# Side-chain swaps in a minibinder against a Caudoviricetes polymer-forming cytoskeletal protein

The target is a polymer-forming cytoskeletal protein from Caudoviricetes, possibly a single domain of it.

Target sequence: MTSIDSYVQEAGTIDDNVNVVDGGSLVLGGMITGTLVVHQGGNATVNGMVSHLHVLSGGSAELAGTCTGTVTNEGNLRVVGVVSGSLTTAEGAHTSIAAGAIVDGRRH

Starting binder: VSFDDLNPRDKLLFYLLENYIRQGLSSPNEFEIFVKLVFKGLKSKGSTMTKEQVKKRLEELMPLVKEMLA

In silico complex, binder last:
């Protein structure tokens, strides 16, 4: 399990689950083979790839790259890239889908 | 073969490959990781494709994706 509590730019591959916790900010240009979890007070910009993305209440993320599995949003999420699996937004959460994003097998 | 002729699974593979190329990921090692992630995603959705079949299909789609990005 990897936890990020500061500003990190990652261009390589992390073969693990990753947690971005309060005070953490991840800019991912590489790949996470597991689940990226963005906790309250955390922020992630995914330009690369993740297997699964889970944004918790109070977390914030932008998916400009790819999620090859599922996305679960309980916080704030902007989708610009590709979600291959399901995208679920919890009650009270906010998901914006930019023009050109691929969700549910369609370009929006 | 055109994009519109692709079945839904292959259209999804096209989009995944398109985005992979746009990210500037290009090394053979990165491609193998990409194939693994795509395979895992498809398997969780009920696909019976093997990892080798996924890799082969992505390689077959590569020229079309590159043509449409050009």
């Amino acid at each position: 399990m990897t936890s990020i509590d500061s500003y990190v730019q990652e261009a390589g591959t992390i073969d693990d689950n990753v947690n971005v916790v309060d005070g953490g900010s991840l800019v991912l240009g590489g790949m996470i083979t597991g689940t990226l979890v963005v906790h309250q007070g955390g922020n992630a910009t995914v330009n690369g790839m993740v297997s699964h993305l889970h944004v918790l209440s109070g977390g914030s993320a932008e998916l400009a790259g790819t999620c090859t599995g599922t996305v679960t949003n309980e916080g704030n999420l902007r989708v610009v890239g590709v979600v291959s699996g399901s995208l679920t937004t919890a009650e009270g959460a906010h998901t914006s889908i930019a023009a050109g994003a691929i969700v549910d097998g369609r370009r929006h | 073969v055109s994009f519109d002729d692709l079945n839904p699974r292959d259209k999804l593979l096209f989009y995944l490959l398109e985005n992979y190329i746009r990210q500037g990921l290009s090394s053979p090692n990165e491609f193998e990781i990409f194939v693994k992630l795509v395979f895992k995603g498809l398997k969780s959705k009920g696909s019976t494709m093997t990892k080798e079949q996924v890799k082969k299909r992505l390689e077959e789609l590569m020229p079309l994706v590159k043509e449409m990005l050009a």

All structures and effects on binding described here are computed predictions, not measurements.

## Round 1: Y15→K

Y15→K, in the binder's first helix, is predicted to impair binding. The tyrosine packs against target I102, whereas the lysine variant has no reliable bound pose. A flexible, charged chain is probably a poor substitute for a ring on this nonpolar side chain. Y15 stays.

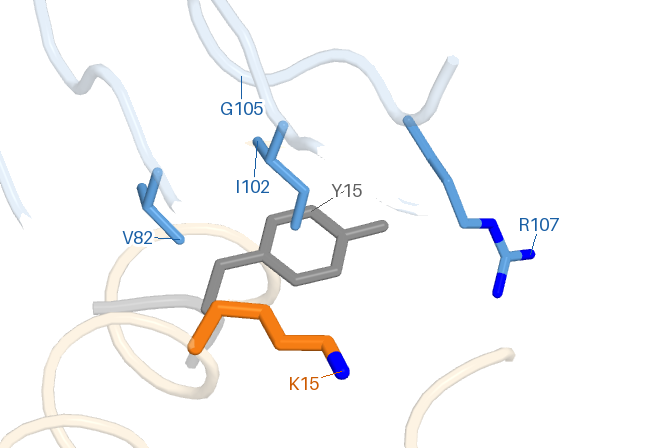
Y15→K near target V82, I102, G105 and R107, with the old side chain gray, the new one orange and target residues blue. Each close-up shows one of several predicted models, with close polar atoms joined by dashes; the text goes by what most predictions agree on, which may be fewer bonds.

## Round 2: L37→I

With L37→I, in the second helix, predicted affinity falls. The leucine rests on target T33, M49 and T68 and makes a backbone hydrogen bond to T68. The isoleucine variant cannot be placed with confidence, so its contacts offer no explanation. The baseline is unchanged.

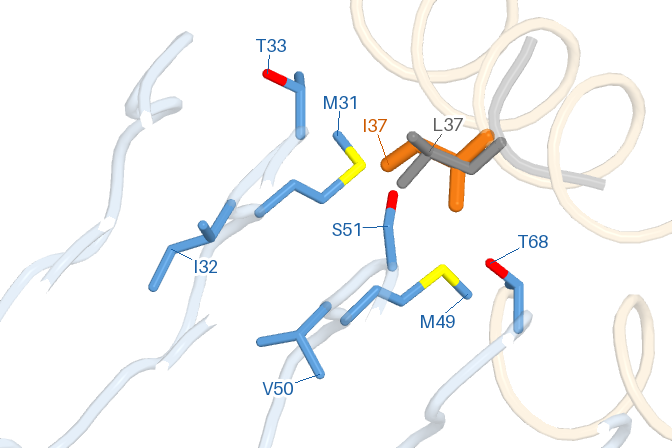
L37→I beside target M31, T33, M49 and T68.

## Round 3: S44→E

S44→E, in the second helix, comes out ahead in the prediction. The serine has no consistent contact with the target, while the longer glutamate hydrogen-bonds to H52 on a target strand. Binder K45 also gains a salt bridge with target D104. The added reach and an acidic group suited to histidine plausibly account for the gain. E44 enters the baseline.

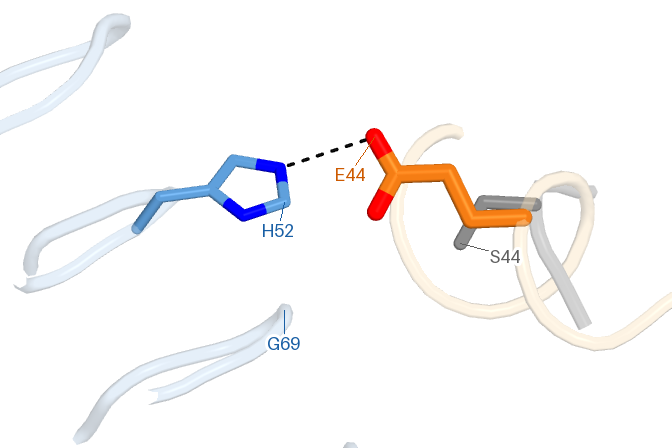
S44→E with target H52 and G69.

## Round 4: L37→I

L37→I, now alongside E44, comes out far behind in the prediction. Isoleucine keeps the leucine's contacts with target T33, M49 and T68. Elsewhere, binder Y15 gains a hydrogen bond to target R107, but binder N19 loses its bond to the target's G65 backbone and its packing on V82. Branching at the β-carbon may unsettle the helix or its fit, though the local contacts do not explain so large a drop. L37 stays.

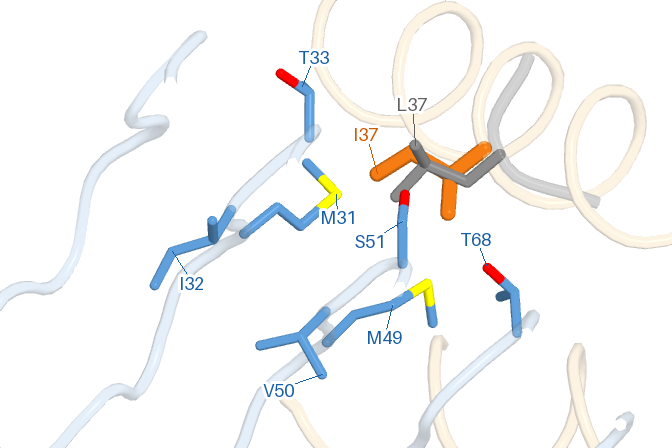
L37→I among target M31, T33, M49, S51 and T68.

## Round 5: V38→E

Predicted affinity falls sharply with V38→E, in the second helix. The valine only grazes target T68, yet the glutamate variant yields no dependable pose. One possible reason is the cost of shielding a charge from water at the edge of the interface. The swap is dropped.

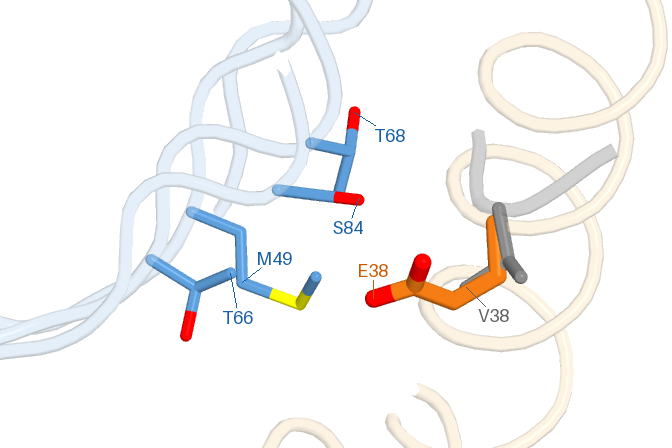
V38→E near target M49, T66, T68 and S84.

## Round 6: E44→Q

E44→Q is predicted to impair binding. The hydrogen bond to target H52 gives way to faint contact with H52 and G69. Glutamine has about the same length as glutamate, which suggests that the carboxylate matters and reach alone is insufficient. E44 is retained.

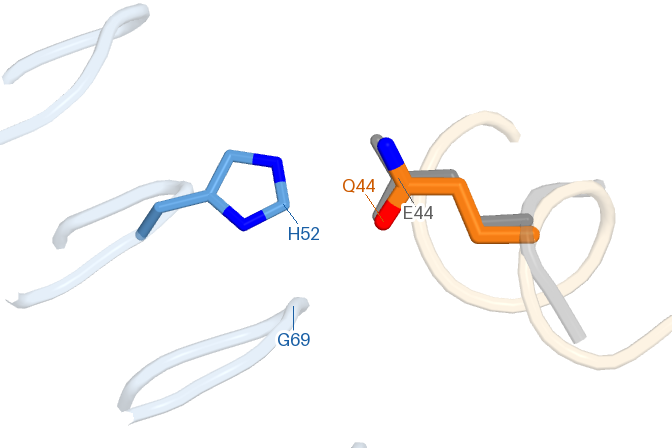
E44→Q with target H52 and G69.

## Round 7: Y20→I

Y20→I, in the first helix, leaves predicted affinity about the same. Both side chains pack on target M49, so a ring appears dispensable here. Binder L25 picks up target G48, while the bond from binder L37 to target T68 and the salt bridge from binder K45 to target D104 disappear. The baseline keeps Y20.

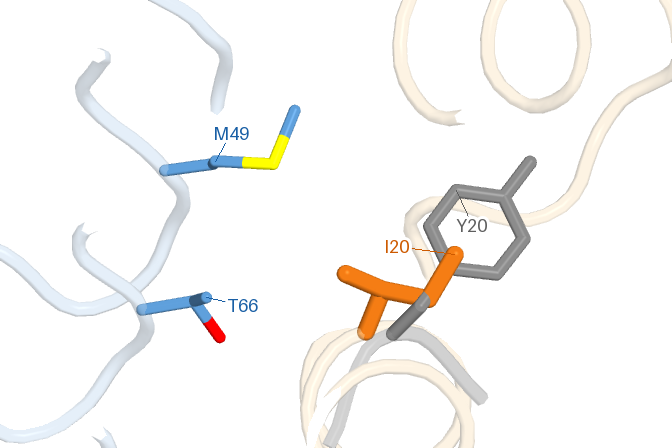
Y20→I beside target M49 and T66.

## Round 8: I33→L

I33→L, in the second helix, comes out level in the prediction. Either isomer covers target T13 and M31. Binder K40 gains a hydrogen bond to the target's T33 backbone, but binder R22 approaches the like-charged target R107. Binder E30 leaves target M31, and binder K45 loses its salt bridge. The swap is not carried forward.

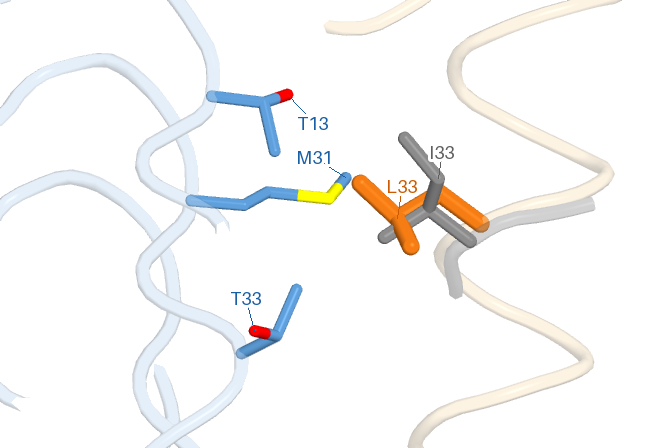
I33→L with target T13, M31 and T33.

## Round 9: E18→S

Predicted binding hardly changes with E18→S, in the first helix. The glutamate forms a salt bridge with target R107 in the starting design but only brushes it in the current baseline, and serine makes no lasting contact. This charge pair seems to contribute little. E18 remains.

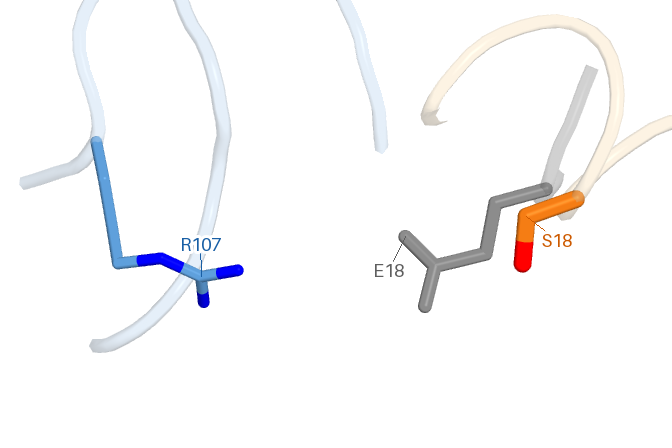
E18→S near target R107.

## Round 10: Y15→W

Y15→W is predicted to improve binding greatly. Tyrosine packs on target I102 and R107, whereas tryptophan lies against I102, G105 and R106. The broader ring probably buries more of this loop, where glycine lets a flat group approach the backbone. The gain comes despite the loss of the salt bridge between binder K45 and target D104. W15 joins E44 in the baseline.

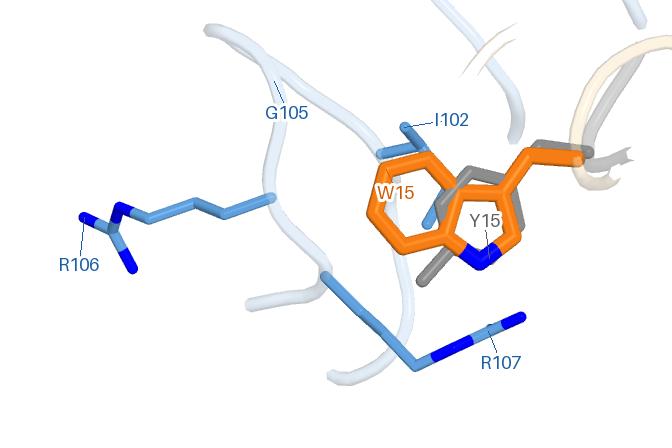
Y15→W against target I102, G105, R106 and R107.

## Round 11: L25→F

Predicted affinity rises with L25→F, in the loop between the binder's first two helices. Leucine packs on target M31, and phenylalanine extends that contact to G30 and G48. Binder N19 loses its hydrogen bonds to target G65 and T66, and binder L37 loses its bond to target T68. Wider coverage of a glycine-rich surface apparently outweighs these losses. F25 is added to the baseline.

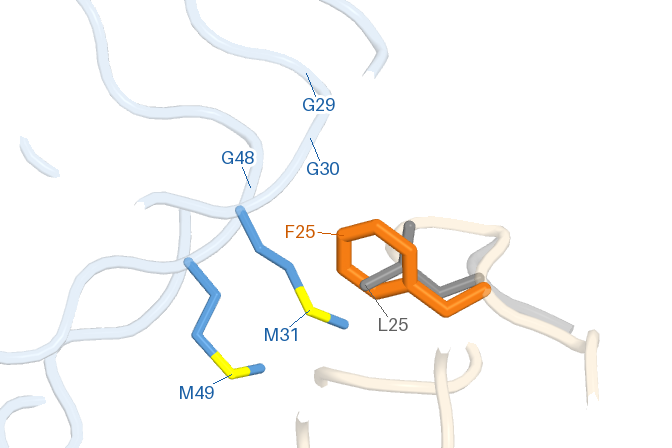
L25→F with target G29, G30, M31, G48 and M49.

## Round 12: L37→R

L37→R comes out far behind in the prediction. The leucine's packing on target T33, M49 and T68 vanishes, with no stable arginine contact to replace it, and binder I33 loses target T13. This patch probably cannot accommodate a long, charged side chain. The baseline stands.

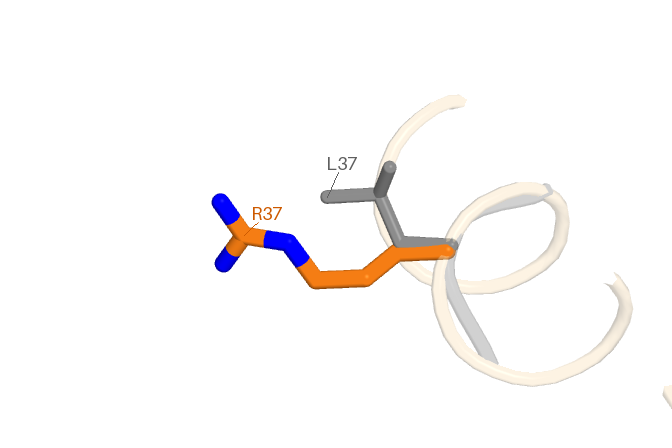
L37→R with the old binder superposed on the new pose and no target residue near enough to draw.

## Round 13: S27→T

S27→T, in the same binder loop as F25, makes no appreciable difference to predicted binding. Neither residue holds a contact with the target, so the extra methyl group likely has nothing to engage. S27 is kept.

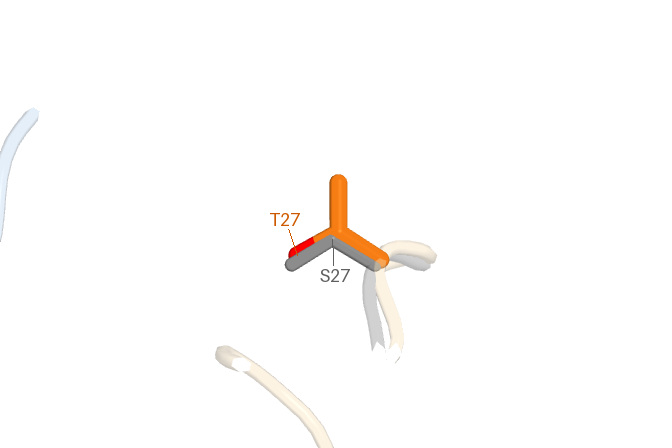
S27→T, with no target residue within drawing range.

## Round 14: L37→T

With L37→T, predicted affinity falls steeply. Threonine still meets target M49 and T68 but no longer packs on T33. The swap fares badly even though binder N19 regains its bonds to target G65 and T66 and binder E30 returns to target M31. Threonine is shorter and more polar than leucine and, like isoleucine, β-branched, all of which may count against it. L37 stays.

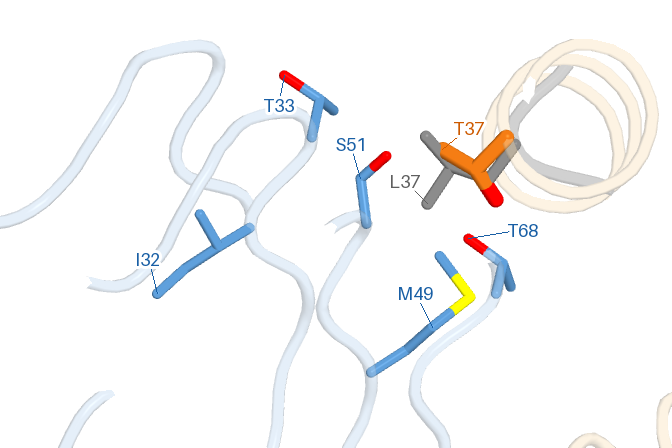
L37→T beside target I32, T33, M49, S51 and T68.

## Round 15: L37→M

L37→M comes out about even in the prediction. Methionine preserves the packing on target T33, M49 and T68, adds M31, V50 and S51, and restores the backbone bond to T68. Binder N19 again bonds to target G65 and T66. A nonpolar chain without a β-branch seems to suit this position, but the extra contacts bring no clear benefit. The baseline retains leucine.

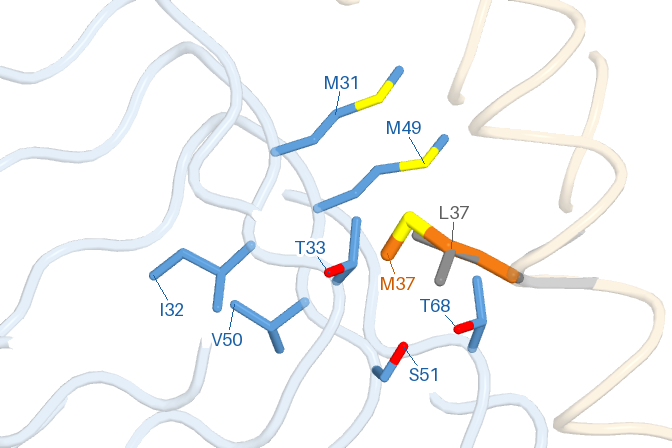
L37→M among target M31, T33, M49, V50, S51 and T68.

## Round 16: K40→R

Predicted affinity holds steady with K40→R, in the second helix. Lysine lightly touches target T33, S51 and H52, while arginine hydrogen-bonds to the T33 backbone. Binder N19 also recovers its bonds to target G65 and T66. These bonds may do little more than replace bonds to water. The swap is not adopted.

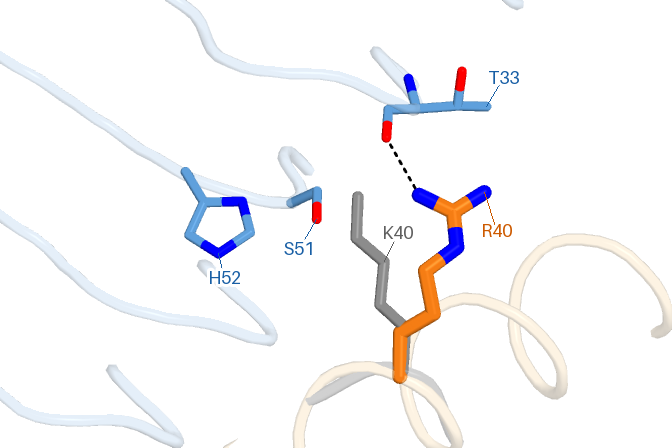
K40→R near target T33, S51 and H52.

## Round 17: W15→I

W15→I is predicted to impair binding. Isoleucine keeps target I102 and adds V82 but gives up G105 and R106. Binder L12 and L16 lose target S84, and binder E18 loses a salt bridge to target R107. New packing of binder Q23, F25 and L37 on target M49, G29 and S51, respectively, does not compensate. The loop appears to favor a broad ring over nonpolar character alone. W15 stays.

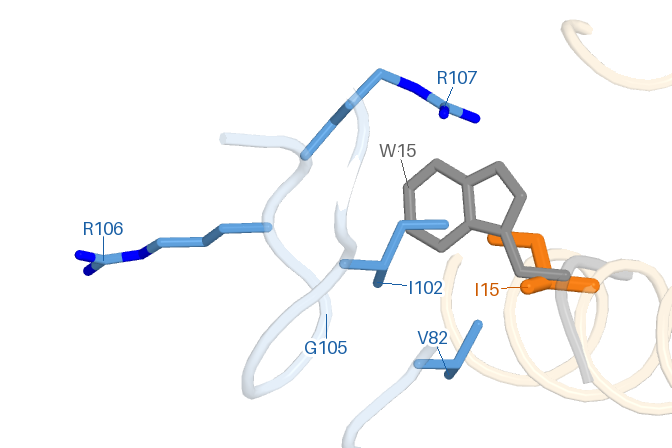
W15→I with target V82, I102, G105, R106 and R107.

## Round 18: F34→M

F34→M, in the second helix, comes out on a par with the baseline in the prediction. Both residues pack on target M49, and binder L37 regains its backbone bond to target T68. Nonpolar bulk seems sufficient here, with or without a ring. F34 is kept.

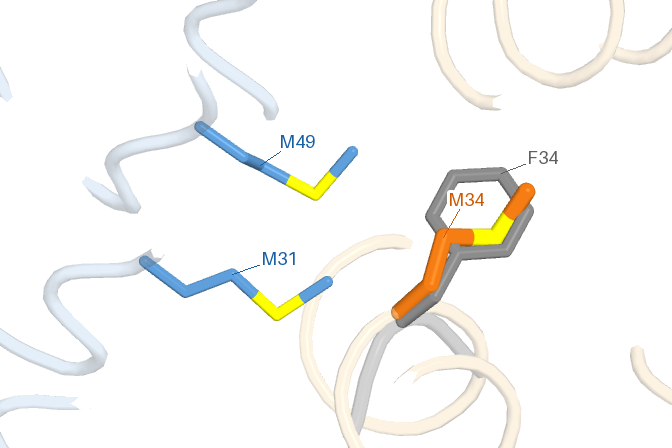
F34→M beside target M31 and M49.

## Final design

The best design carries Y15→W/L25→F/S44→E. It comes out far ahead of the starting binder in the prediction, and its interface is modelled with confidence.

Final binder: VSFDDLNPRDKLLFWLLENYIRQGFSSPNEFEIFVKLVFKGLKEKGSTMTKEQVKKRLEELMPLVKEMLA

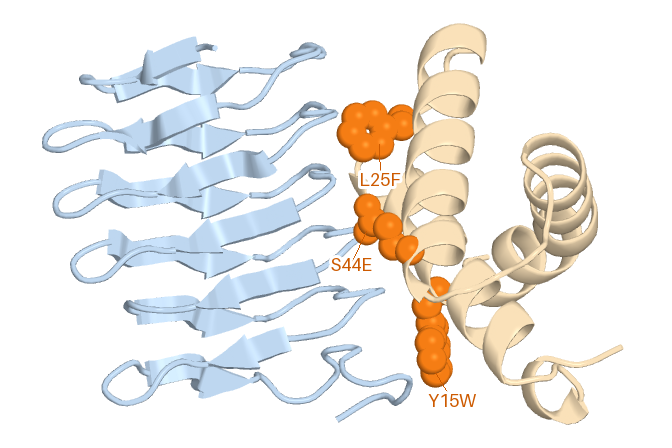
The final complex, with the target pale blue, the binder pale orange and the side chains that differ from the start as orange spheres.

## What the predictions favor

The predictions favor broad aromatic side chains on the target's glycine-containing loops. Tryptophan at binder position 15 covers target I102, G105 and R106, and phenylalanine at 25 covers target G30, M31 and G48. At binder position 44 they favor glutamate, which bonds to target H52, over serine or glutamine.

Binder position 37, facing target T33, M49 and T68, does best with leucine or methionine. The nonpolar binder positions 20, 33 and 34, around target M31 and M49, each tolerate the nonpolar alternative tried. Binder L12, L16 and K45 meet target S84, and binder N19 and Q23 lie near target V82, G48 and T66, but no swap tests them.

The predictions argue against isoleucine, threonine or arginine at binder position 37, lysine or isoleucine at 15, and glutamate at 38. Apart from the bond to target H52, hydrogen bonds and salt bridges come and go with little relation to the outcome, so adding one is no assurance of higher predicted affinity.